# Designing a minibinder for a STAS/SEC14 domain protein, mutation by mutation

Our target was a STAS/SEC14 domain-containing protein from Hyphomicrobiales.

Target sequence: MIEVLSAPDNIAAFRVAGTVTASDYDQIIPAIEEKLSDHEDIGILADLTGFEDMTGDALRRDLEYGLSKLGEFHRFKRAAVITDKQ

Starting minibinder: MVFVESKNGKPILIIAPEVAIVERDKNGNQIEVTIKIDKKGNITTTIIPVDLSREQAVERNLKWLEEMDKDNQ

Every structure and every outcome I'll describe was computed by a model; nothing here was measured in a lab.

## M1I, I21Q and M68F

We began with three mutations in the binder. M1, in the opening loop, had no steady contact with the target. I21, on the third strand, sat against the target's V81. M68, on the helix, covered the target's N10, I42, G43, K77 and R78, and its backbone hydrogen-bonded to K77.

With all three swapped in, the binder was predicted to bind just like the starting design, which stayed the incumbent. Q21 still touched V81. F68 kept I42, K77 and R78 and reached D41, but lost N10 and G43. Elsewhere, the binder's V4 and S6 let go of the target's L48 and F51, so gains and losses may have roughly cancelled.

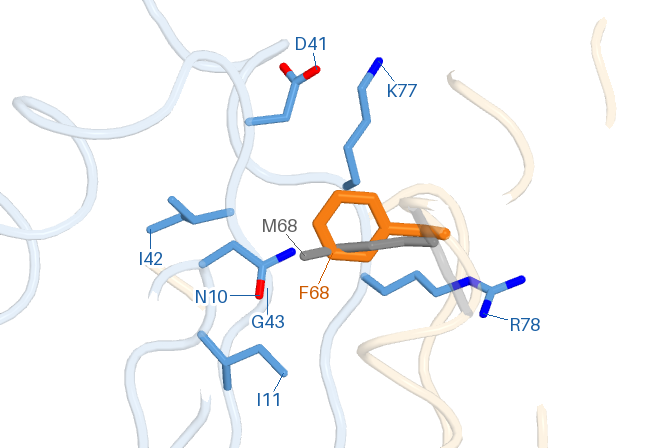
M68F with the target's N10, I42, G43, K77 and R78; old side chain gray, new one orange, target residues blue. Throughout, dashed lines are the polar contacts of just the one model drawn; the text counts only contacts that most of the models share.

## L65I

Next came one mutation in the middle of the binder's helix. L65 was buried against the target's I11, G43, I44, L45, R78, A79 and A80.

Under L65I, the predicted affinity moved upward, and I65 was carried forward. It kept I11, G43, L45, R78 and A80 but gave up I44 and A79, while the neighboring V58 picked up L45. Leucine and isoleucine are equally greasy and equal in size, so a better fit of shape is a fair guess, but the contacts alone don't explain the gain.

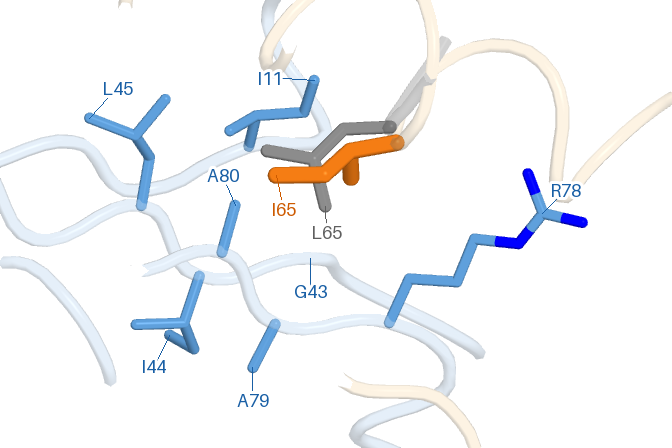
L65I beside the target's I11, G43, I44, L45, R78, A79 and A80.

## N8Q and D69E

This step paired a loop residue with a helix residue. The binder's N8 hydrogen-bonded to the target's D53, and D69 hydrogen-bonded to N10.

Here's what the pair did to the binder: by prediction, it kept affinity unchanged, and the incumbent stood. Q8 still lay against D53 but lost the hydrogen bond, while E69 kept its bond to N10. Both swaps preserved the character of the side chain, which probably explains the small effect.

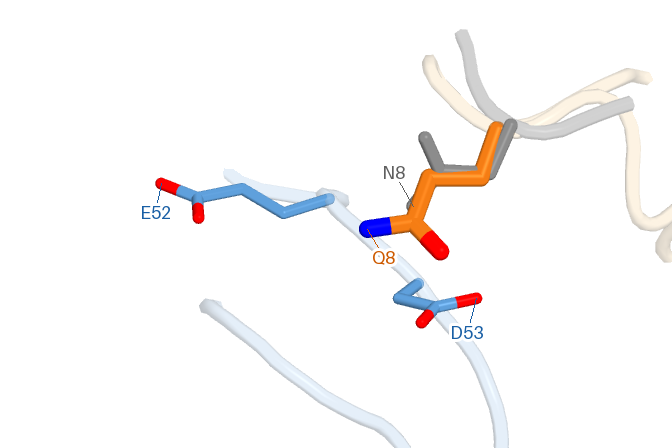
N8Q near the target's E52 and D53.

## K10R and L13M

Both mutations fell on the binder's second strand. K10 formed a salt bridge with the target's D53 and a hydrogen bond to the backbone of M54. L13 touched L63, and its backbone hydrogen-bonded to D62.

Swap in both, and the model had the binder ending up level with the incumbent, which we kept. R10 lost the salt bridge but spread over M54, T55, G56 and L59. M13 held on to both of L13's contacts. The wider reach of arginine may have paid for the lost charge pair.

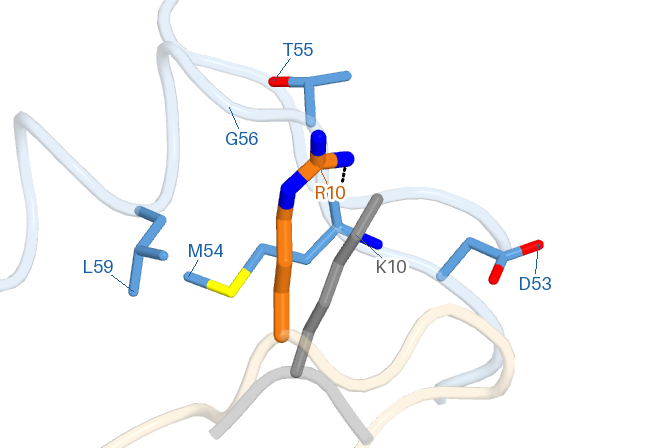
K10R with the target's D53, M54, T55, G56 and L59.

## K10T, A16S and I65L

Here K10 changed again, along with A16, a loop residue touching the target's R78 and A79, and I65, which went back to leucine.

Under this trio, predicted affinity did not move, and the incumbent stayed. T10 replaced the salt bridge to D53 with a hydrogen bond. S16 hydrogen-bonded to the backbone of F76, K77 and A79. L65 recovered I44 and A79. Since leucine had ranked lower when position 65 was tested alone, the polar swaps may have compensated, but this step can't separate them.

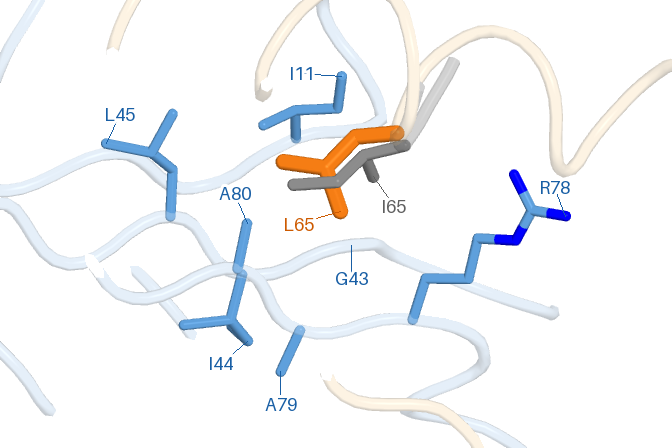
I65L beside the target's I11, G43, I44, L45, R78, A79 and A80.

## E18A and R24A

Two charged residues on the binder's third strand became alanine. E18 formed a salt bridge with the target's R78, and its backbone paired with A79. R24 lay against D84, with its backbone paired to K85.

Here's what the double mutation did: it lowered predicted affinity by a large margin, so neither change was kept. The whole pose shifted. A18 was left with only a faint touch on F73, A24 had no steady contact, and the binder's K10 lost its salt bridge with D53. Alanine can't carry charge, so losing the pairing with R78 may have contributed, though two mutations and a moved pose blur the cause.

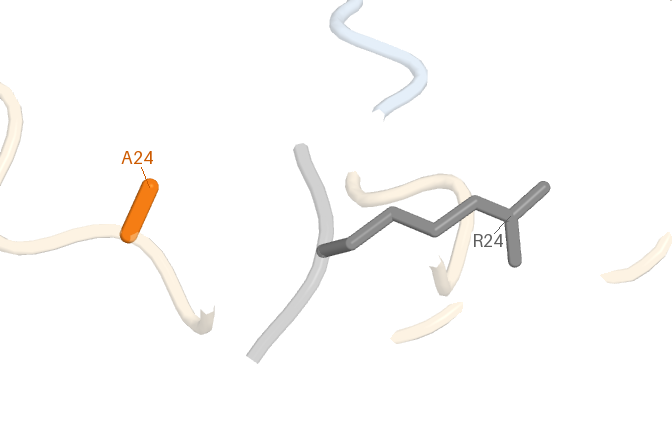
R24A, with the old binder laid onto the new pose and no target residue close enough to be drawn.

## V19W, A20F and E23Y

Three larger aromatic residues went onto the same strand. V19 only grazed the target's A79, A20's backbone paired with A79 and V81, and E23 made slight contact with T83, K85 and Q86.

Swap these in, and the binder was predicted to be far weaker than the incumbent, which we retained. W19 gained nothing at A79. F20 kept its backbone pairing and added A80, and Y23 settled on T83. Meanwhile, the binder's I14 lost V81 and R24 lost its backbone bond to K85. Bulky rings may have strained the strand pairing, but no single one can be blamed.

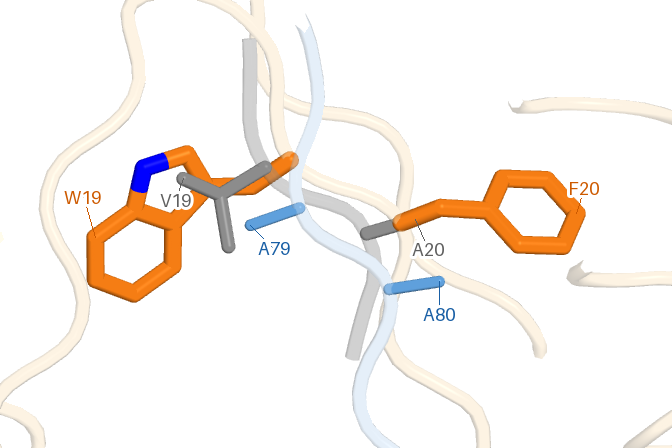
V19W and A20F near the target's A79 and A80.

## A57I

A57 sat on the binder's helix, facing the target's I82.

Under A57I, the modelled affinity did not move, and alanine stayed in the incumbent. I57 touched the same I82. The larger greasy side chain seemed to be tolerated, but it found no new partner, which may be why it brought no gain.

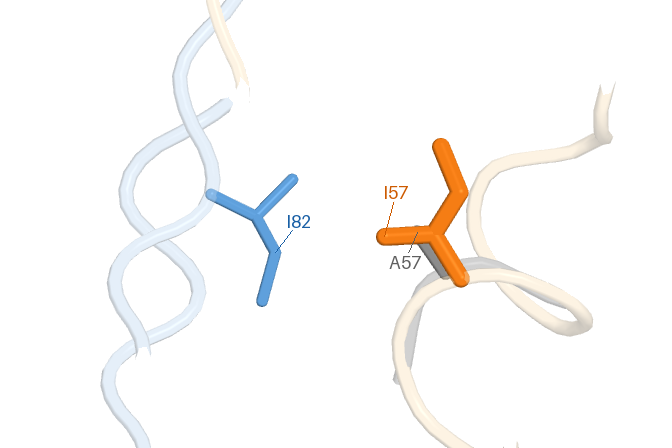
A57I against the target's I82.

## N61W, L62W and E66F

Now three aromatics went onto the helix. N61 touched the target's A80, L62 sat against I11 and L45, and E66 lay on P8.

Here's what they did together: they lowered predicted affinity sharply, and the incumbent stood. The model couldn't place the new side chains reliably, so there were no contacts to read. So much added bulk may simply not have fitted, though which residue mattered most is unknown.

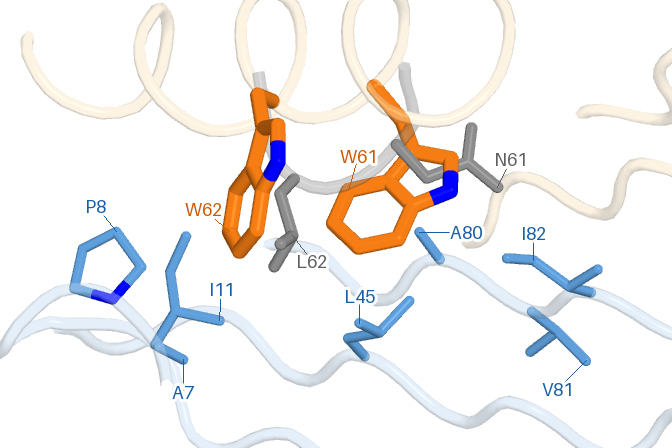
N61W and L62W near the target's P8, I11, L45, A80 and I82.

## P17Y and I21V

P17, in a binder loop, touched the target's F73 and K77. I21 was still against V81.

With both swapped in, the prediction put the binder level with the incumbent, which didn't change. Y17 kept F73 and K77, added H74, and gained backbone pairing with F76 and K77. V21 stayed on V81. Despite the extra contacts around Y17, no gain was predicted, and the contacts don't say why.

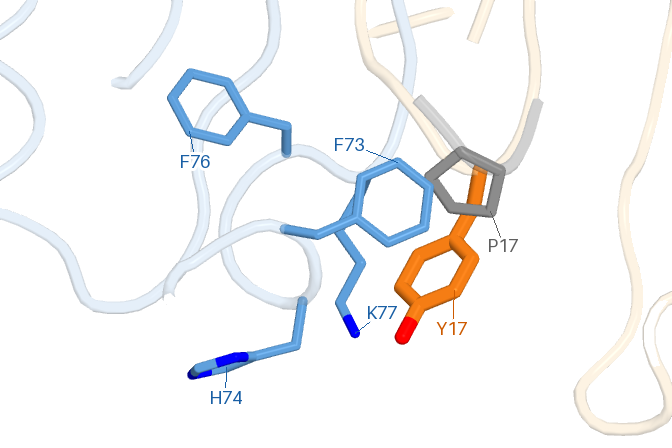
P17Y with the target's F73, H74, F76 and K77.

## N8S, I15V and E67D

N8 was back, with its hydrogen bond to the target's D53. I15, in a loop, touched G66 and F73, and E67, on the helix, just brushed R78.

Under these three, predicted affinity stayed put, and none was adopted. S8 kept the bond to D53, V15 kept F73 but lost G66, and D67 still only brushed R78. Even K10's salt bridge with D53 disappeared without a predicted penalty. These were modest trims in size, which may be why the interface absorbed them.

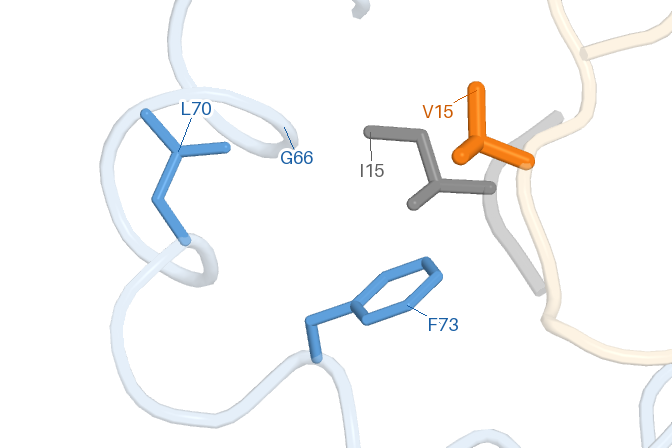
I15V near the target's G66, L70 and F73.

## L13A and E67D

L13 returned, this time cut to alanine, alongside E67D. L13's side chain touched the target's L63, while its backbone bonded to D62.

Here's what the pair did: it kept predicted affinity unchanged, and the incumbent carried on. A13 lost L63 but kept the backbone bond to D62. That bond doesn't depend on the side chain, which may be why the trim cost so little.

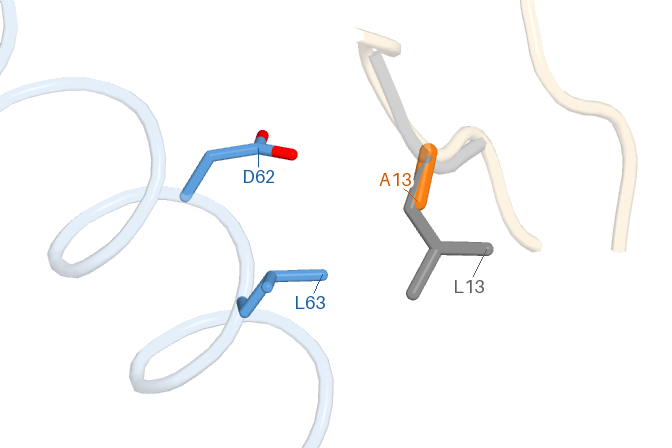
L13A with the target's D62 and L63.

## E18L and M68L

E18, with its salt bridge to the target's R78, became leucine. M68, spread over N10, I42, G43, K77 and R78, did too.

Swap in both, and the binder was again predicted to bind like the incumbent, which we kept. L18 lost the salt bridge but still covered R78 and kept its backbone pairing with A79. L68 held I42, K77 and R78. The binder's E67 now formed a salt bridge with R78, perhaps making up for the charge lost at 18.

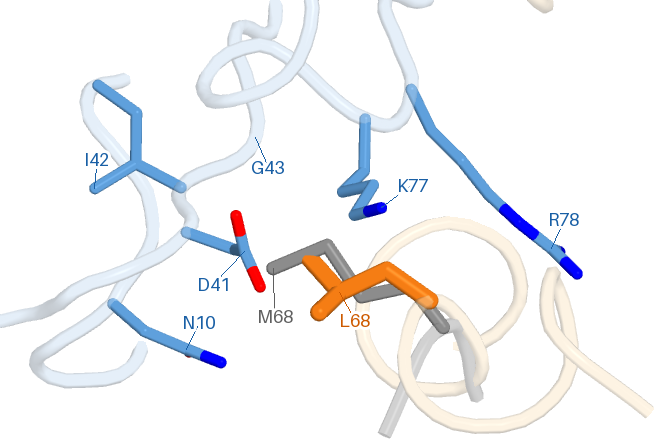
M68L with the target's N10, I42, G43, K77 and R78.

## E66D

E66, on the binder's helix, lay against the target's P8.

Under E66D, predicted affinity did not move, and glutamate stayed. D66 still touched P8. The charge was the same and the side chain only slightly shorter, so a quiet result seems reasonable.

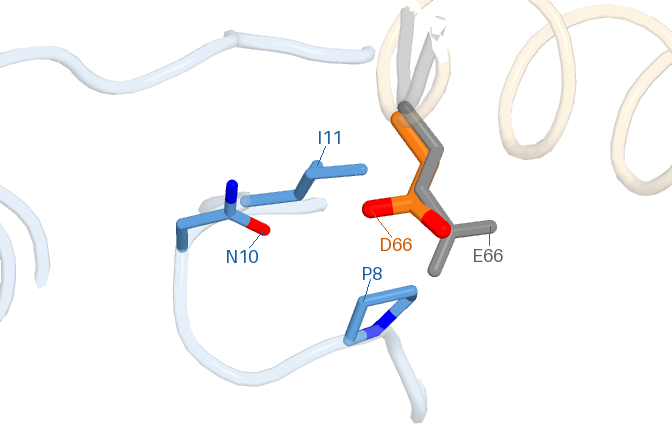
E66D near the target's P8, N10 and I11.

## I12M, P17K and I21V

I12, on the second strand, sat against the target's L48, F51 and M54. P17 touched F73 and K77, and I21 touched V81.

Here's what the trio did: it raised predicted affinity, and all three were carried forward. M12 kept L48 and F51. K17 held F73 and K77, added H74, and gained backbone pairing with F76, despite sitting near K77's like charge. V21 stayed on V81. Elsewhere, the binder's E5 formed a salt bridge with the target's K85. That pairing of opposite charges may have helped, but the credit can't be divided among the three.

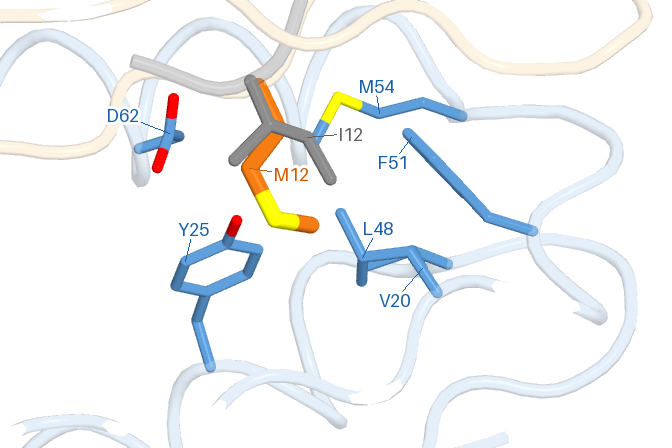
I12M near the target's L48, F51 and M54.

## N8K and V58I

N8 hydrogen-bonded to the target's D53, and V58, on the helix, touched L45.

Swap in both, and the binder was predicted to end up stronger, so K8 and I58 joined the incumbent. K8 formed a salt bridge with D53, and the binder's K7 formed one with E52. I58 kept L45 and reached D47. Lysine's positive charge suits this acidic patch, a likely contributor, though V58I may share the credit.

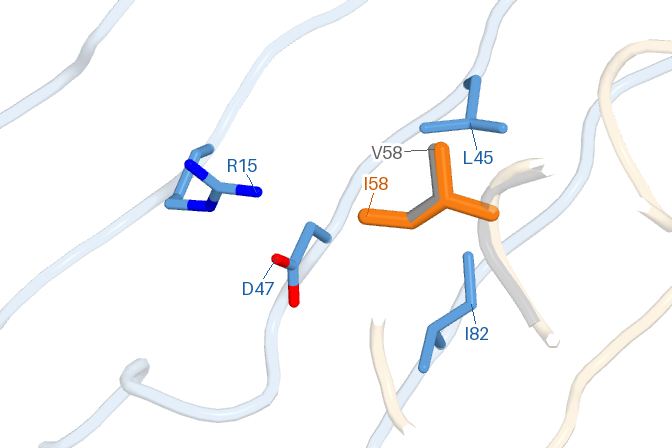
V58I near the target's R15, L45, D47 and I82.

## V4G, E5Y and K17F

V4, on the first strand, touched the target's L48 and V81. E5 held its salt bridge with K85, and K17 covered F73, H74 and K77.

Under these three, predicted affinity moved downward, and none was kept. G4 had no steady contact, and Y5 only skimmed L48 and F51. F17 kept its neighbors and was free of the like charge near K77. The losses at 4 and 5 look like the likelier cause, though the step doesn't separate them.

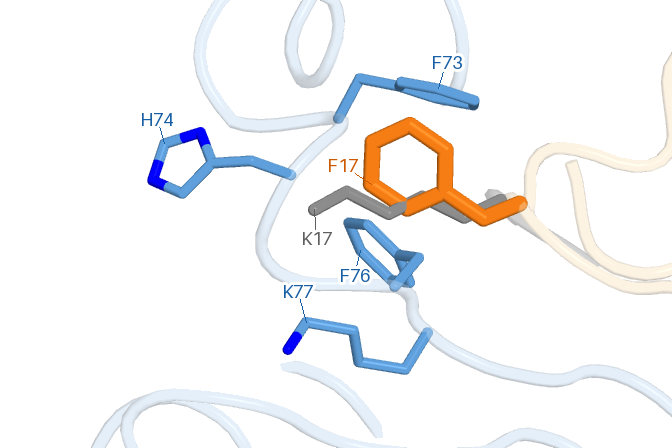
K17F with the target's F73, H74, F76 and K77.

## E5N

E5 was then changed alone, from the same salt bridge with the target's K85.

Here's what E5N did: it lowered predicted affinity, and E5 stayed. N5 made no steady contact, and the binder's V4 and S6 lost L48 and F51. Asparagine is polar but uncharged, so it couldn't replace the charge pair with K85.

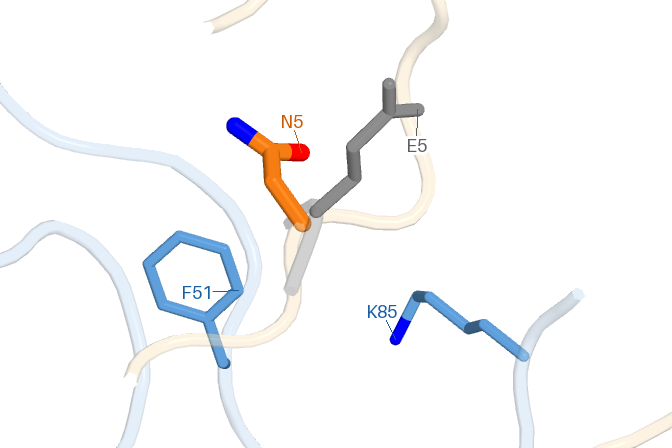
E5N near the target's F51 and K85.

## The final design

The best design overall was the incumbent carrying L65I, I12M, P17K, I21V, N8K and V58I. It was predicted to bind far better than the starting design.

Final minibinder: MVFVESKKGKPMLIIAKEVAVVERDKNGNQIEVTIKIDKKGNITTTIIPVDLSREQAIERNLKWIEEMDKDNQ

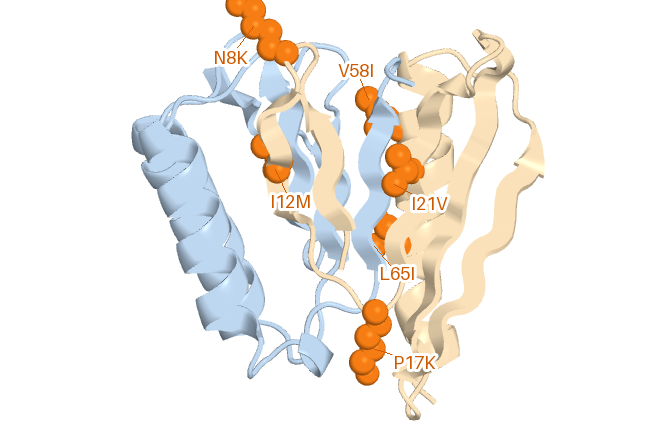
The whole final complex, with the target in pale blue, the binder in pale orange and the side chains that differ from the start as orange spheres.

## What this target wants from a binder

The predictions favored charges that answer the target's own. The clearest case was position 5, where an acid facing the target's K85 mattered even when tested alone. At position 8, lysine facing D53 came with a gain, while glutamine and serine came with none, though each had companions. Position 10 was more forgiving: arginine and threonine both held level in mixed steps.

On the helix, the predictions favored compact, greasy side chains against the target's I11, L45 and A80. Isoleucine at 65 improved on leucine when tested alone, though leucine's later return, with companions, cost nothing visible. Isoleucine at 58 came with a gain it shared with N8K. Position 57 accepted isoleucine without benefit, and position 68 accepted phenylalanine or leucine in mixed steps.

On the third strand, the predictions favored keeping the backbone pairing with A79 and V81 intact. Position 18 tolerated leucine, which still covered R78, but alanine there, together with R24A, came with a large loss. Valine at 21 was safe against V81. Position 13 needed little from its side chain as long as its backbone still met D62.

What to avoid, on these predictions, was crowding: clusters of large aromatics on the third strand or the helix came with the heaviest losses, though no single ring was isolated. A lone tyrosine in the loop at 17 did no visible harm, and lysine there was part of a gain.